User: The surface this antibody Fv covers is a face of strands, edged by loops, on a Flavobacteriales bacterium protein annotated as containing a translation elongation factor EFTu/EF1A C-terminal domain.

Target: MSTSSEIFAQIAFLSTKNGGRSVPFGQGFSPKLVFDSSPCEYFTIFNLSDSDTLFPGDQIKLQLQIKGNPGIHLHKGASFILLEGQRTIGSGTIMDILSEQ

Starting Fv: VH: DVQLQESGPSLVKPSQTLSLTCSVTGDSITSLDNSWIRKFPGNRLEYMGYVFIDGSTHYNPSLKSRISITRDTSKNQYYLDLNSVTTEDTATYYCANDLMEYWGQGTLVTVSA VL: DIVLTQSPATLSVTPGNSVSLSCRASQSVSINLHWYQQKSHESPRLLIKFASQSLSGIPSRFSGSGSGTDFTLSINSVETEDFGMYFCQQDYLNRITFGGGTKLEIK

The two are predicted to dock like this:
Amino acid sequence: MSTSSEIFAQIAFLSTKNGGRSVPFGQGFSPKLVFDSSPCEYFTIFNLSDSDTLFPGDQIKLQLQIKGNPGIHLHKGASFILLEGQRTIGSGTIMDILSEQ
Amino acid sequence: DVQLQESGPSLVKPSQTLSLTCSVTGDSITSLDNSWIRKFPGNRLEYMGYVFIDGSTHYNPSLKSRISITRDTSKNQYYLDLNSVTTEDTATYYCANDLMEYWGQGTLVTVSA
Amino acid sequence: DIVLTQSPATLSVTPGNSVSLSCRASQSVSINLHWYQQKSHESPRLLIKFASQSLSGIPSRFSGSGSGTDFTLSINSVETEDFGMYFCQQDYLNRITFGGGTKLEIK
């Protein structure tokens, strides 16, 4: 069973100097998300086109999907971090919830 | 409901700094993105910038050298400073928040010698 | 910058008729396109968010469609209160811009 939610979030990616990613990222970027309120990890899908490229240190707003069921942790104003493996590569805040499953 | 009210001078001389206040009621400015937008004569809207929940800022690149947006969370207010104004900065200035869903009434600022 | 081109600049309509307003982006903005109404001496009012999502308190005669570069705001059976300016706005990847607007006026 696949459960997902689509959110609009503001995200600040850590610069490479501050321990973030060392290379740009684009379509297919799929970090894990952890809400500040829970230790659970969720897979994500970022809504980027083929021609979009994001860089360490960027501050952006975009849609992304969160896979799984976060329950009460999924709300407008919720804070989270983004992980690649065990490395924190960014943080963000939910600005709007576009859909929930 | 969130309500916003702009305040500040209606007349500013060229080369001065335009300073405006947005007073917010109904929610904390630390729960919302807090934007400034202006409308020029002729109905052209321009996004100016915002201060985010965490206090970080984002500015329209065309204004980045002249604009500063700050806030005072204890007063639930945020501010616009636009440096070195010219007559082309004459506009109605709006504050808005929550992804520009809630807007103030707007305040006309005229830049004139 | 992402340029939003709205057409027509002015649209004259008899109340009761239906209209469509166009917003075209210079590059894809996905579904990150929002529509505002602004009547004389009022603040902008959000009508439609994310291309097609309705908002509470907005009459159902307003609807939005499109994705990518080509977006439409439709008004079924225009009412006299609908006359005014209409703006599209996009926020794709935090590059916030507005269209030039369409004036909806009585024919």
């Amino acid at each position: 069973m696949s459960t997902s939610s689509e959110i609009f979030a503001q995200i600040a990616f850590l610069s490479t100097k501050n321990g973030g990613r060392s290379v740009p990222f684009g379509q297919g970027f799929s970090p894990k998300l952890v809400f500040d309120s829970s230790p659970c990890e969720y897979f994500t899908i970022f809504n980027l086109s083929d021609s979009d490229t994001l860089f360490p240190g960027d501050q952006i707003k975009l849609q992304l999907q969160i896979k799984g069921n976060p329950g009460i942790h999924l709300h407008k104003g919720a804070s989270f971090i983004l992980l690649e493996g065990q490395r924190t590569i960014g943080s963000g805040t939910i600005m709007d919830i576009l859909s929930e499953q | 409901d969130v309500q916003l009210q702009e305040s500040g001078p209606s007349l500013v001389k060229p080369s001065q700094t335009l300073s405006l206040t947005c007073s917010v009621t109904g929610d904390s400015i630390t729960s919302l993105d807090n934007s400034w937008i202006r409308k020029f004569p002729g109905n052209r809207l321009e996004y100016m910038g915002y201060v985010f929940i965490d206090g970080s800022t984002h500015y329209n690149p065309s204004l980045k050298s002249r604009i500063s947006i700050t806030r005072d969370t204890s007063k639930n207010q945020y501010y616009l400073d636009l440096n070195s104004v010219t007559t082309e900065d004459t506009a109605t200035y709006y504050c808005a928040n929550d992804l520009m869903e809630y807007w103030g009434q707007g305040t006309l600022v005229t830049v004139s010698a | 910058d992402i340029v939003l081109t709205q057409s027509p600049a002015t649209l004259s309509v008899t109340p009761g008729n239906s209209v469509s307003l166009s917003c075209r982006a210079s590059q894809s903005v996905s579904i990150n396109l929002h529509w505002y109404q602004q009547k004389s001496h009022e603040s902008p009012r959000l009508l439609i968010k994310f291309a097609s999502q309705s908002l509470s308190g907005i009459p159902s005669r307003f609807s939005g469609s499109g994705s990518g570069t080509d977006f439409t705001l439709s008004i079924n059976s225009v009412e006299t209160e609908d006359f005014g300016m209409y703006f599209c706005q996009q926020d794709y990847l935090n590059r916030i811009t507005f269209g030039g607007g369409t004036k909806l006026e009585i024919k």

What holds them together?

Model: All structures and binding outcomes here are computed, not measured. Numbering runs sequentially along each chain, without an antibody scheme. The binder's heavy and light chains cover a nonpolar patch at target Phe8 and Met95 and form salt bridges with target Lys61, Lys76 and Asp96. This design is the first incumbent, meaning the best so far, and each swap is made on the current incumbent.

User: True or false: swapping heavy-chain Asp33 to Ile and Ser56 to Tyr gives weaker predicted binding than the incumbent's.

Model: True, far weaker. Asp33, in CDR-H1, pairs with target Lys61, while Ser56, in CDR-H2, only grazes target Gln10 and Gln59. The variant has no reliable pose to inspect. Ile cannot form a salt bridge and Tyr adds bulk, so either could be responsible.

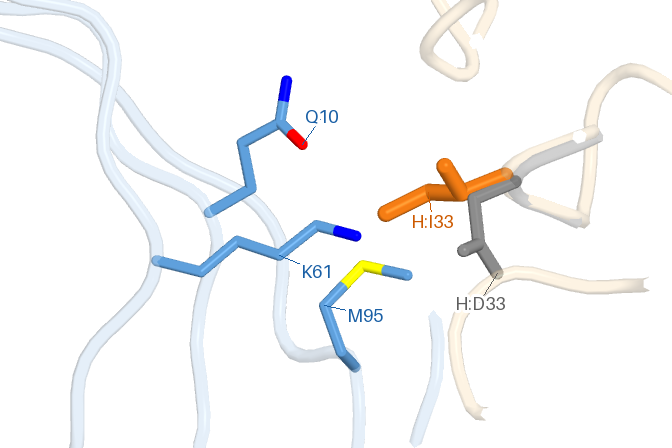
Heavy-chain Asp33 to Ile, overlaid on the incumbent's pose, with the old side chain gray, the new one orange and target Gln10, Lys61 and Met95 blue. Only one of the repeated predictions is pictured each time, with dashes for its possible hydrogen bonds; only those that persist from model to model count as bonds in the text.

User: Is heavy-chain Tyr50 to Trp and Asp98 to Trp, with light-chain Phe50 to Val, an improvement or a regression?

Model: A large predicted regression. Tyr50 hydrogen-bonds to target Gln10, Asp98 in CDR-H3 pairs with target Lys76, and Phe50 in CDR-L2 rests on target Phe8, Asp96 and Leu98. A hydroxyl, a charge and a broad ring go at once, and no convincing arrangement emerges.

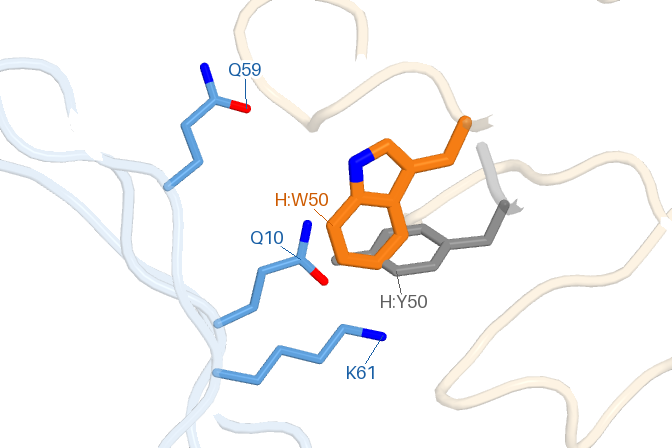
Heavy-chain Tyr50 to Trp near target Gln10, Gln59 and Lys61.

User: I need a binder at least as good as the incumbent. Does heavy-chain Phe52 to Thr, with light-chain Asp91 to Phe and Asn94 to Leu, clear that bar?

Model: No, it is predicted to fall far short. Phe52 covers target Gln10, Thr93 and Met95, which small Thr probably cannot do. In CDR-L3, Asp91 meets target Phe8, and Asn94 meets target Ile60 and Lys61. Both become nonpolar, but where they settle is uncertain.

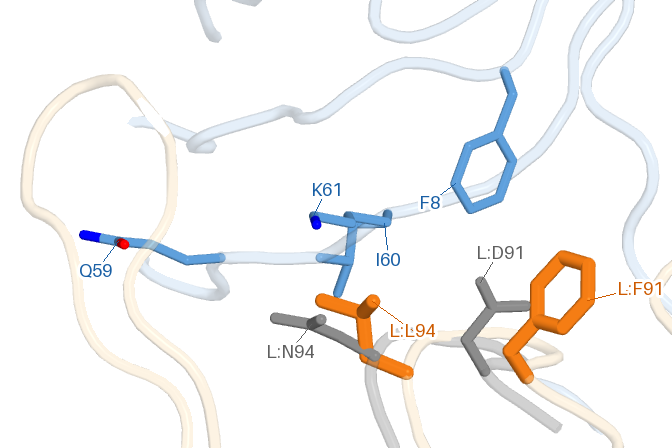
Light-chain Asn94 to Leu and Asp91 to Phe near target Phe8, Gln59, Ile60 and Lys61.

User: After heavy-chain Tyr50 to Phe and Leu99 to Ala, how well does it bind?

Model: Less well, by prediction. Phe lacks the hydroxyl that Tyr50 offers target Gln10, and Ala is probably too short to replace Leu99 against target Phe8 and Met95. No dependable pose confirms either explanation.

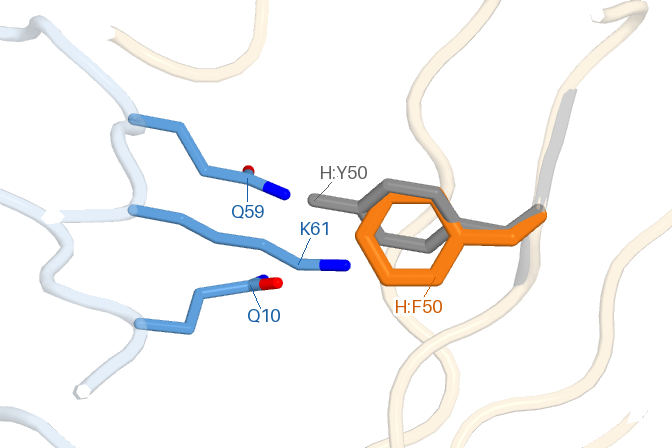
Heavy-chain Tyr50 to Phe, overlaid on the incumbent's pose, near target Gln10, Gln59 and Lys61.

User: Is binding enhanced by heavy-chain Tyr50 to Arg and Leu99 to Met?

Model: No, predicted binding is diminished, and the placement is unclear. Met keeps position 99 nonpolar but changes its shape, while Arg puts a positive charge where Tyr50 lies against target Lys61. Repulsion is plausible, though neither swap is isolated.

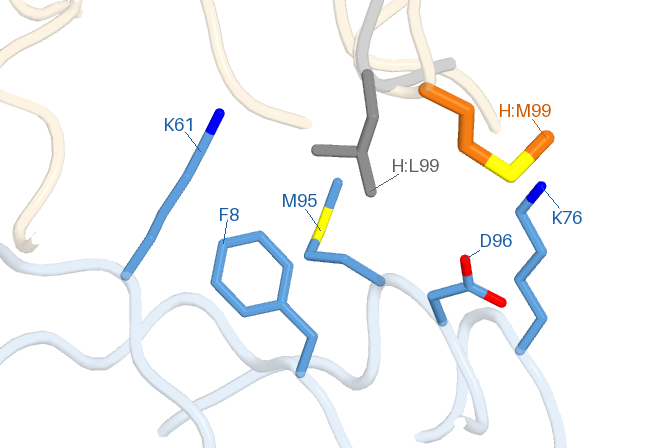
Heavy-chain Leu99 to Met, overlaid on the incumbent's pose, near target Phe8, Lys61, Lys76, Met95 and Asp96.

User: True or false: light-chain Ile31 to Leu binds less tightly than the incumbent.

Model: True, far less tightly in the prediction. Ile31, in CDR-L1, merely brushes target Gln63 and Leu98, yet the Leu variant finds no clear pose. Such faint contacts don't explain the loss; perhaps Ile's branching helps shape the loop.

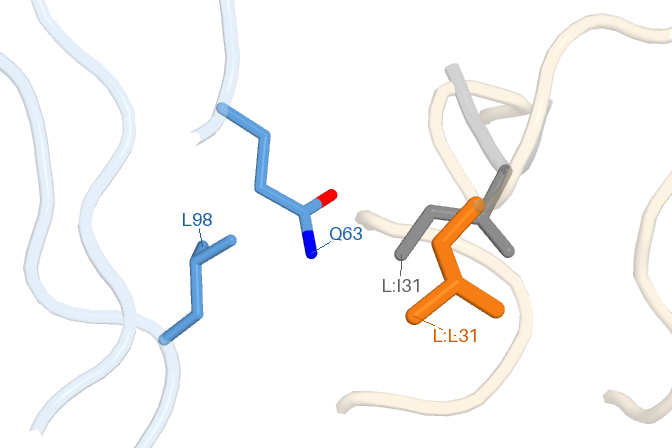
Light-chain Ile31 to Leu near target Gln63 and Leu98.

User: Is heavy-chain Asp54 to Ser with light-chain Ser30 to Asn an improvement or a regression?

Model: A predicted improvement, and both swaps carry forward. Asp54 has no steady contact, whereas Ser54 skims target Gln59. Ser30's hydrogen bond to target Asn47 gives way to light contact with Asn47 and Gln63.

Elsewhere, heavy-chain Phe52 trades target Met95 for Gln59 and Ile60, and target Gln10 hydrogen-bonds to the backbone of heavy-chain Ile53 instead of to Tyr50. The gain may come from CDR-H2 settling differently, but neither swap can claim it alone.

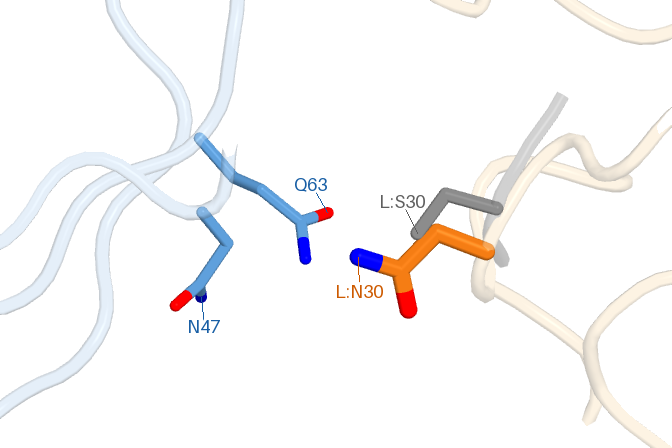
Light-chain Ser30 to Asn near target Asn47 and Gln63.

User: Does heavy-chain Asp33 to Ser with Ile53 to Leu at least match the new incumbent?

Model: No, the prediction puts it far below, without a trustworthy pose. Ser cannot keep Asp33's salt bridge to target Lys61. Ile53 fits against target Gln10, Thr93 and Met95, and Leu's different branching may disturb that fit.

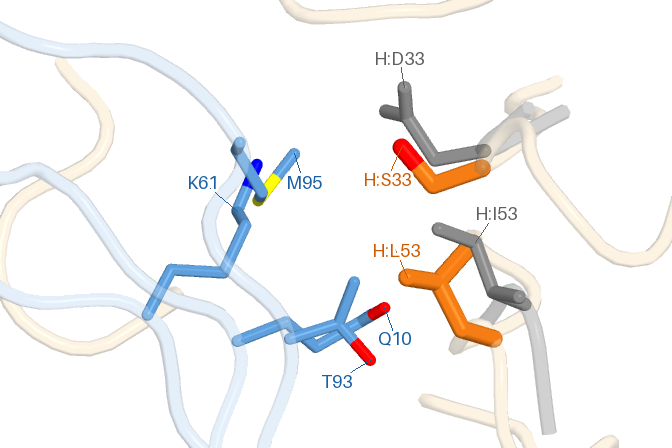
Heavy-chain Ile53 to Leu and Asp33 to Ser near target Gln10, Lys61, Thr93 and Met95.

User: How well does it bind after heavy-chain Ile53 to His and light-chain Asn94 to Val?

Model: Probably far less well, as modelled. His brings a polar ring to Ile53's place beside target Met95, and Val removes Asn94's amide beside target Ile60. The new contacts cannot be established.

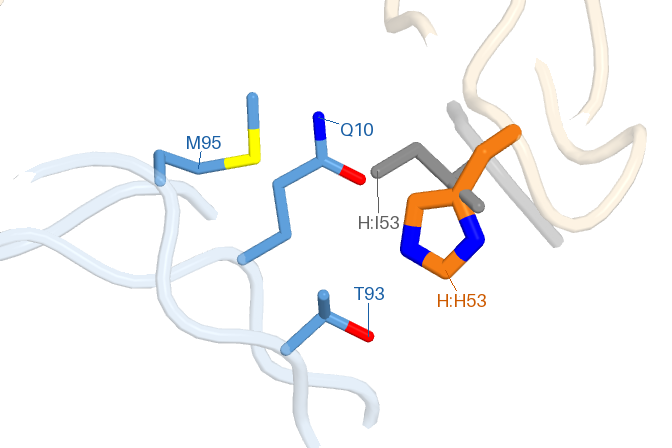
Heavy-chain Ile53 to His, overlaid on the incumbent's pose, near target Gln10, Thr93 and Met95.

User: Does heavy-chain Ser56 to Met enhance binding?

Model: No, it lowers predicted binding. In the incumbent, Ser56 hydrogen-bonds to target Gln59; Met only leans against it. This single swap suggests that a small polar partner suits that amide better than extra nonpolar contact, consistent with the earlier design containing Tyr56.

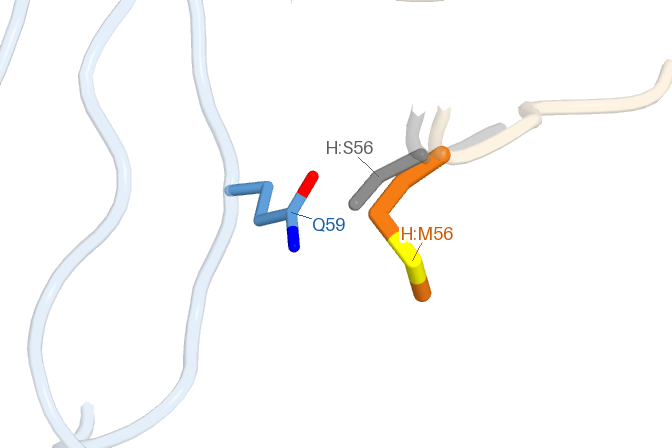
Heavy-chain Ser56 to Met beside target Gln59.

User: True or false: light-chain Phe50 to Leu with Asn94 to Trp binds less tightly than the incumbent.

Model: True, by a wide predicted margin. Leu offers less surface than Phe50 spreads over target Phe8, Asp96 and Leu98, and Trp may crowd Asn94's spot at target Ile60. Both are inferences, since the pose is unresolved.

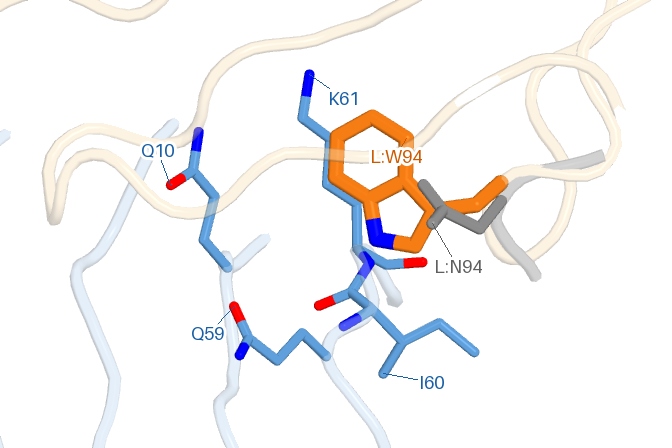
Light-chain Asn94 to Trp, overlaid on the incumbent's pose, near target Gln10, Gln59, Ile60 and Lys61.

User: Is heavy-chain Asp33 to Glu, with light-chain Asp91 to Glu and Tyr92 to Lys, an improvement or a regression?

Model: An improvement in the prediction, so all three join the incumbent. Glu33 keeps the salt bridge to target Lys61, though its packing on Met95 drops away. Asp91 hardly reaches Lys61, but the longer Glu91 forms another salt bridge to it. Lys92 replaces Tyr92's hydrogen bond and packing at target Asp52 with a charge pair. Heavy-chain Leu99 loses contact with Lys61. Better charge matching probably explains the gain, which belongs to the set.

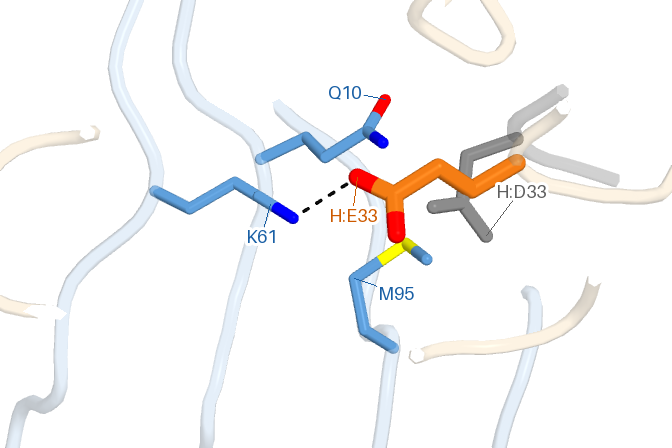
Heavy-chain Asp33 to Glu near target Gln10, Lys61 and Met95.

User: I still need to match the incumbent. Does heavy-chain Asp98 to Ser, with light-chain Glu91 to Tyr and Asn94 to Asp, manage it?

Model: No, it is expected to miss by far, and has no credible pose. The swaps remove the acids that pair with target Lys76 and, from the light chain, Lys61. Asn94 now hydrogen-bonds to the target backbone at Gln59 and Lys61, and Asp, lacking a side-chain donor, may not preserve that.

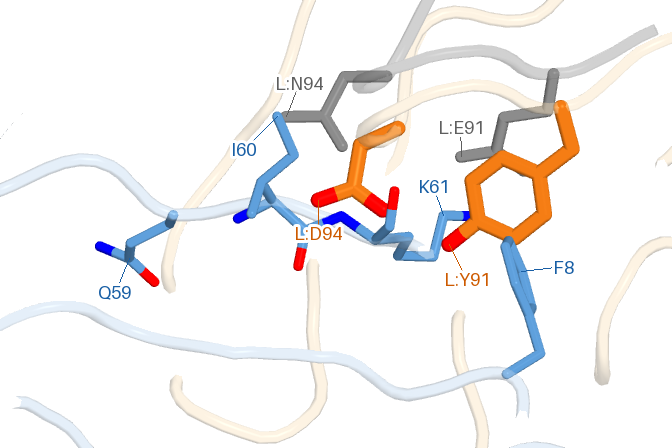
Light-chain Asn94 to Asp and Glu91 to Tyr, overlaid on the incumbent's pose, near target Phe8, Gln59, Ile60 and Lys61.

User: After heavy-chain Ile53 to His and Asp98 to Leu, with light-chain Phe50 to Ser, how well does it bind?

Model: Far less well, the prediction says. Polar side chains replace Ile53 and Phe50 beside target Met95 and Phe8 respectively, while nonpolar Leu cannot pair with target Lys76. Each is a plausible mismatch, but the placement is too uncertain to separate them.

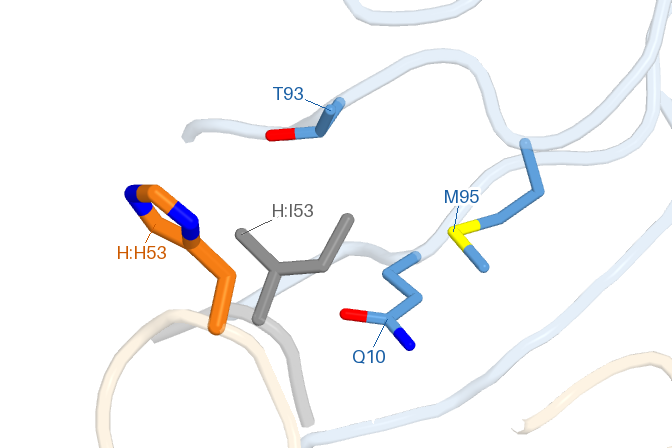
Heavy-chain Ile53 to His, overlaid on the incumbent's pose, beside target Gln10, Thr93 and Met95.

User: Is binding enhanced by heavy-chain His58 to Gly?

Model: Yes, predicted binding is enhanced, and Gly58 is kept. Neither residue holds a steady target contact from this CDR-H2 position. Elsewhere in the heavy chain, Leu32 gains contact with target Lys76, Gly77 and Met95, while Glu33 and Tyr50 lose packing on target Lys61, and Phe52 on target Gln59. The effect seems indirect: removing the side chain may let the loops reseat.

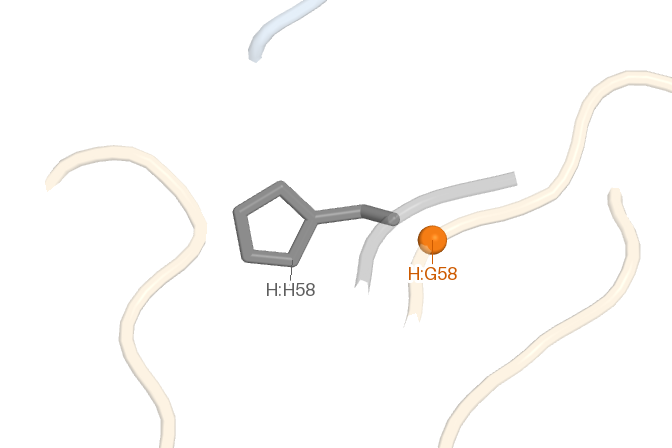
Heavy-chain His58 to Gly, with no target residue close enough to be drawn.

User: True or false: heavy-chain Phe52 to Tyr binds less tightly than the incumbent.

Model: True, with a large predicted drop. In the incumbent, Phe52 sits against target Gln10, Thr93 and Met95. Adding just a hydroxyl leaves no reliable pose, suggesting that this site lacks the room or a polar partner for it.

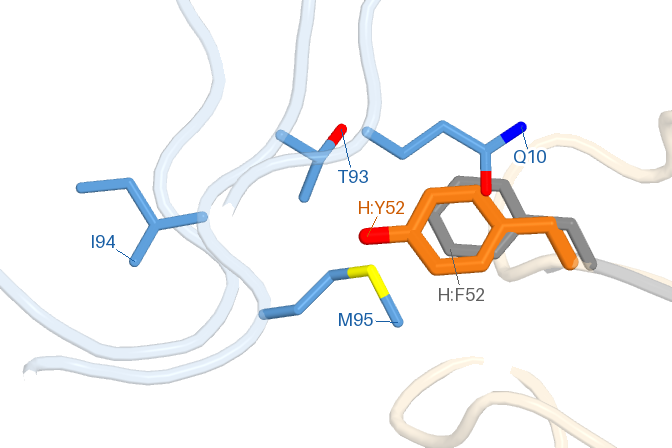
Heavy-chain Phe52 to Tyr near target Gln10, Thr93, Ile94 and Met95.

User: Is heavy-chain Tyr50 to Pro with Phe52 to Leu an improvement or a regression?

Model: A large computed regression. Tyr50's faint contacts with target Gln10 and Lys61 vanish, and Leu52 keeps Gln10 but loses Thr93 and Met95. Heavy-chain Leu32 also loses its packing. Glu33 regains packing on target Lys61 and Ser54 hydrogen-bonds to target Gln59, apparently without compensating. Leu may be too small, and Pro may distort the backbone.

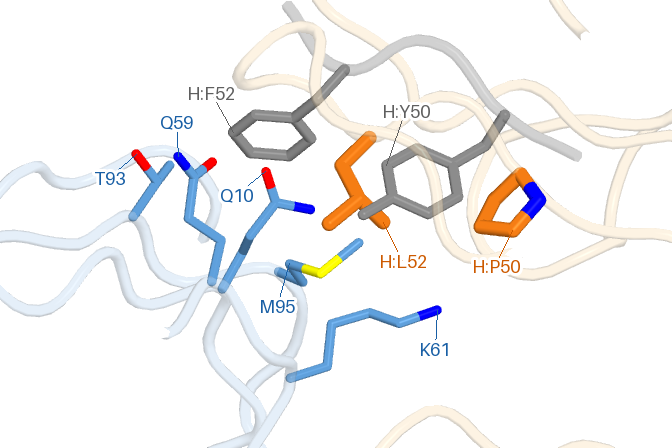
Heavy-chain Phe52 to Leu and Tyr50 to Pro near target Gln10, Gln59, Lys61, Thr93 and Met95.

User: Is light-chain Asn30 to Gln, Lys92 to Tyr and Leu93 to Val at least as good as the incumbent?

Model: No, it falls short in the prediction. Gln30 gains a hydrogen bond to the backbone of target Asn47, but Tyr92 gives up the salt bridge to target Asp52 for a hydrogen bond and packing. Val93 keeps only some of Leu93's glancing contacts, at target Leu54 and Lys61. The lost charge pair is a plausible cause, though not an isolated one.

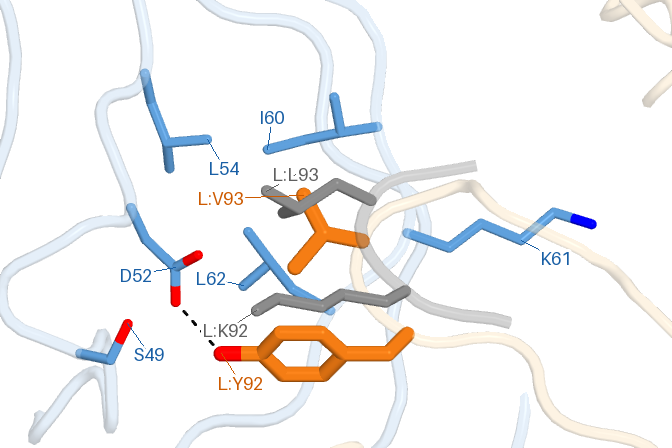
Light-chain Leu93 to Val and Lys92 to Tyr near target Ser49, Asp52, Leu54, Ile60, Lys61 and Leu62.

User: Which design is best overall, and what does this target want?

Model: The best carries heavy-chain Asp33 to Glu, Asp54 to Ser and His58 to Gly, with light-chain Ser30 to Asn, Asp91 to Glu and Tyr92 to Lys. It is predicted to bind far better than the start, with moderate confidence in its interface.

Final Fv: VH: DVQLQESGPSLVKPSQTLSLTCSVTGDSITSLENSWIRKFPGNRLEYMGYVFISGSTGYNPSLKSRISITRDTSKNQYYLDLNSVTTEDTATYYCANDLMEYWGQGTLVTVSA VL: DIVLTQSPATLSVTPGNSVSLSCRASQSVNINLHWYQQKSHESPRLLIKFASQSLSGIPSRFSGSGSGTDFTLSINSVETEDFGMYFCQQEKLNRITFGGGTKLEIK

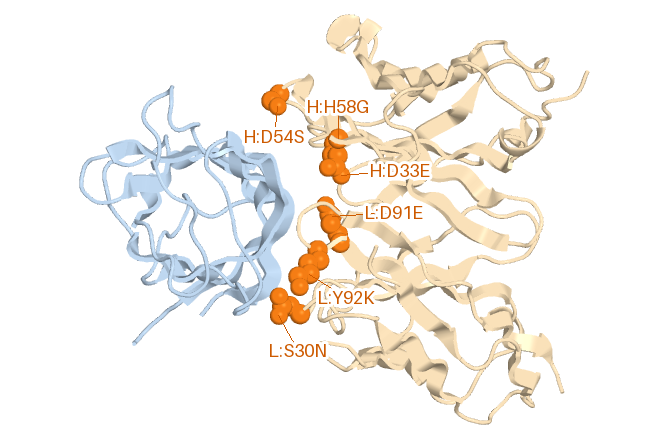
The final complex, with the target pale blue, the binder pale orange and side chains that differ from the start as orange spheres.

The predictions favor nonpolar cover for target Phe8, Met95 and Leu98, supplied by heavy-chain Leu32, Phe52 and Leu99 and light-chain Phe50. They also favor matched charges: heavy-chain Glu33 and light-chain Glu91 for target Lys61, heavy-chain Asp98 for Lys76, light-chain Lys92 for Asp52, and light-chain framework Lys49 for Asp96. Hydrogen bonds complete the interface, from heavy-chain Ser56 to target Gln59, light-chain Asn32 to Gln63, and light-chain Asn94 and Gln53 to the target backbone. Away from direct contact, heavy-chain 58 does better as Gly than His.

The clearest things to avoid, each shown by a single swap, are Tyr at heavy-chain 52, Met at heavy-chain 56 and Leu at light-chain 31. On the less direct evidence of combined swaps, the predictions also disfavor removing the acids that face the target's lysines, shrinking the interface's aromatic rings, or replacing heavy-chain Tyr50, Ile53 or light-chain Asn94.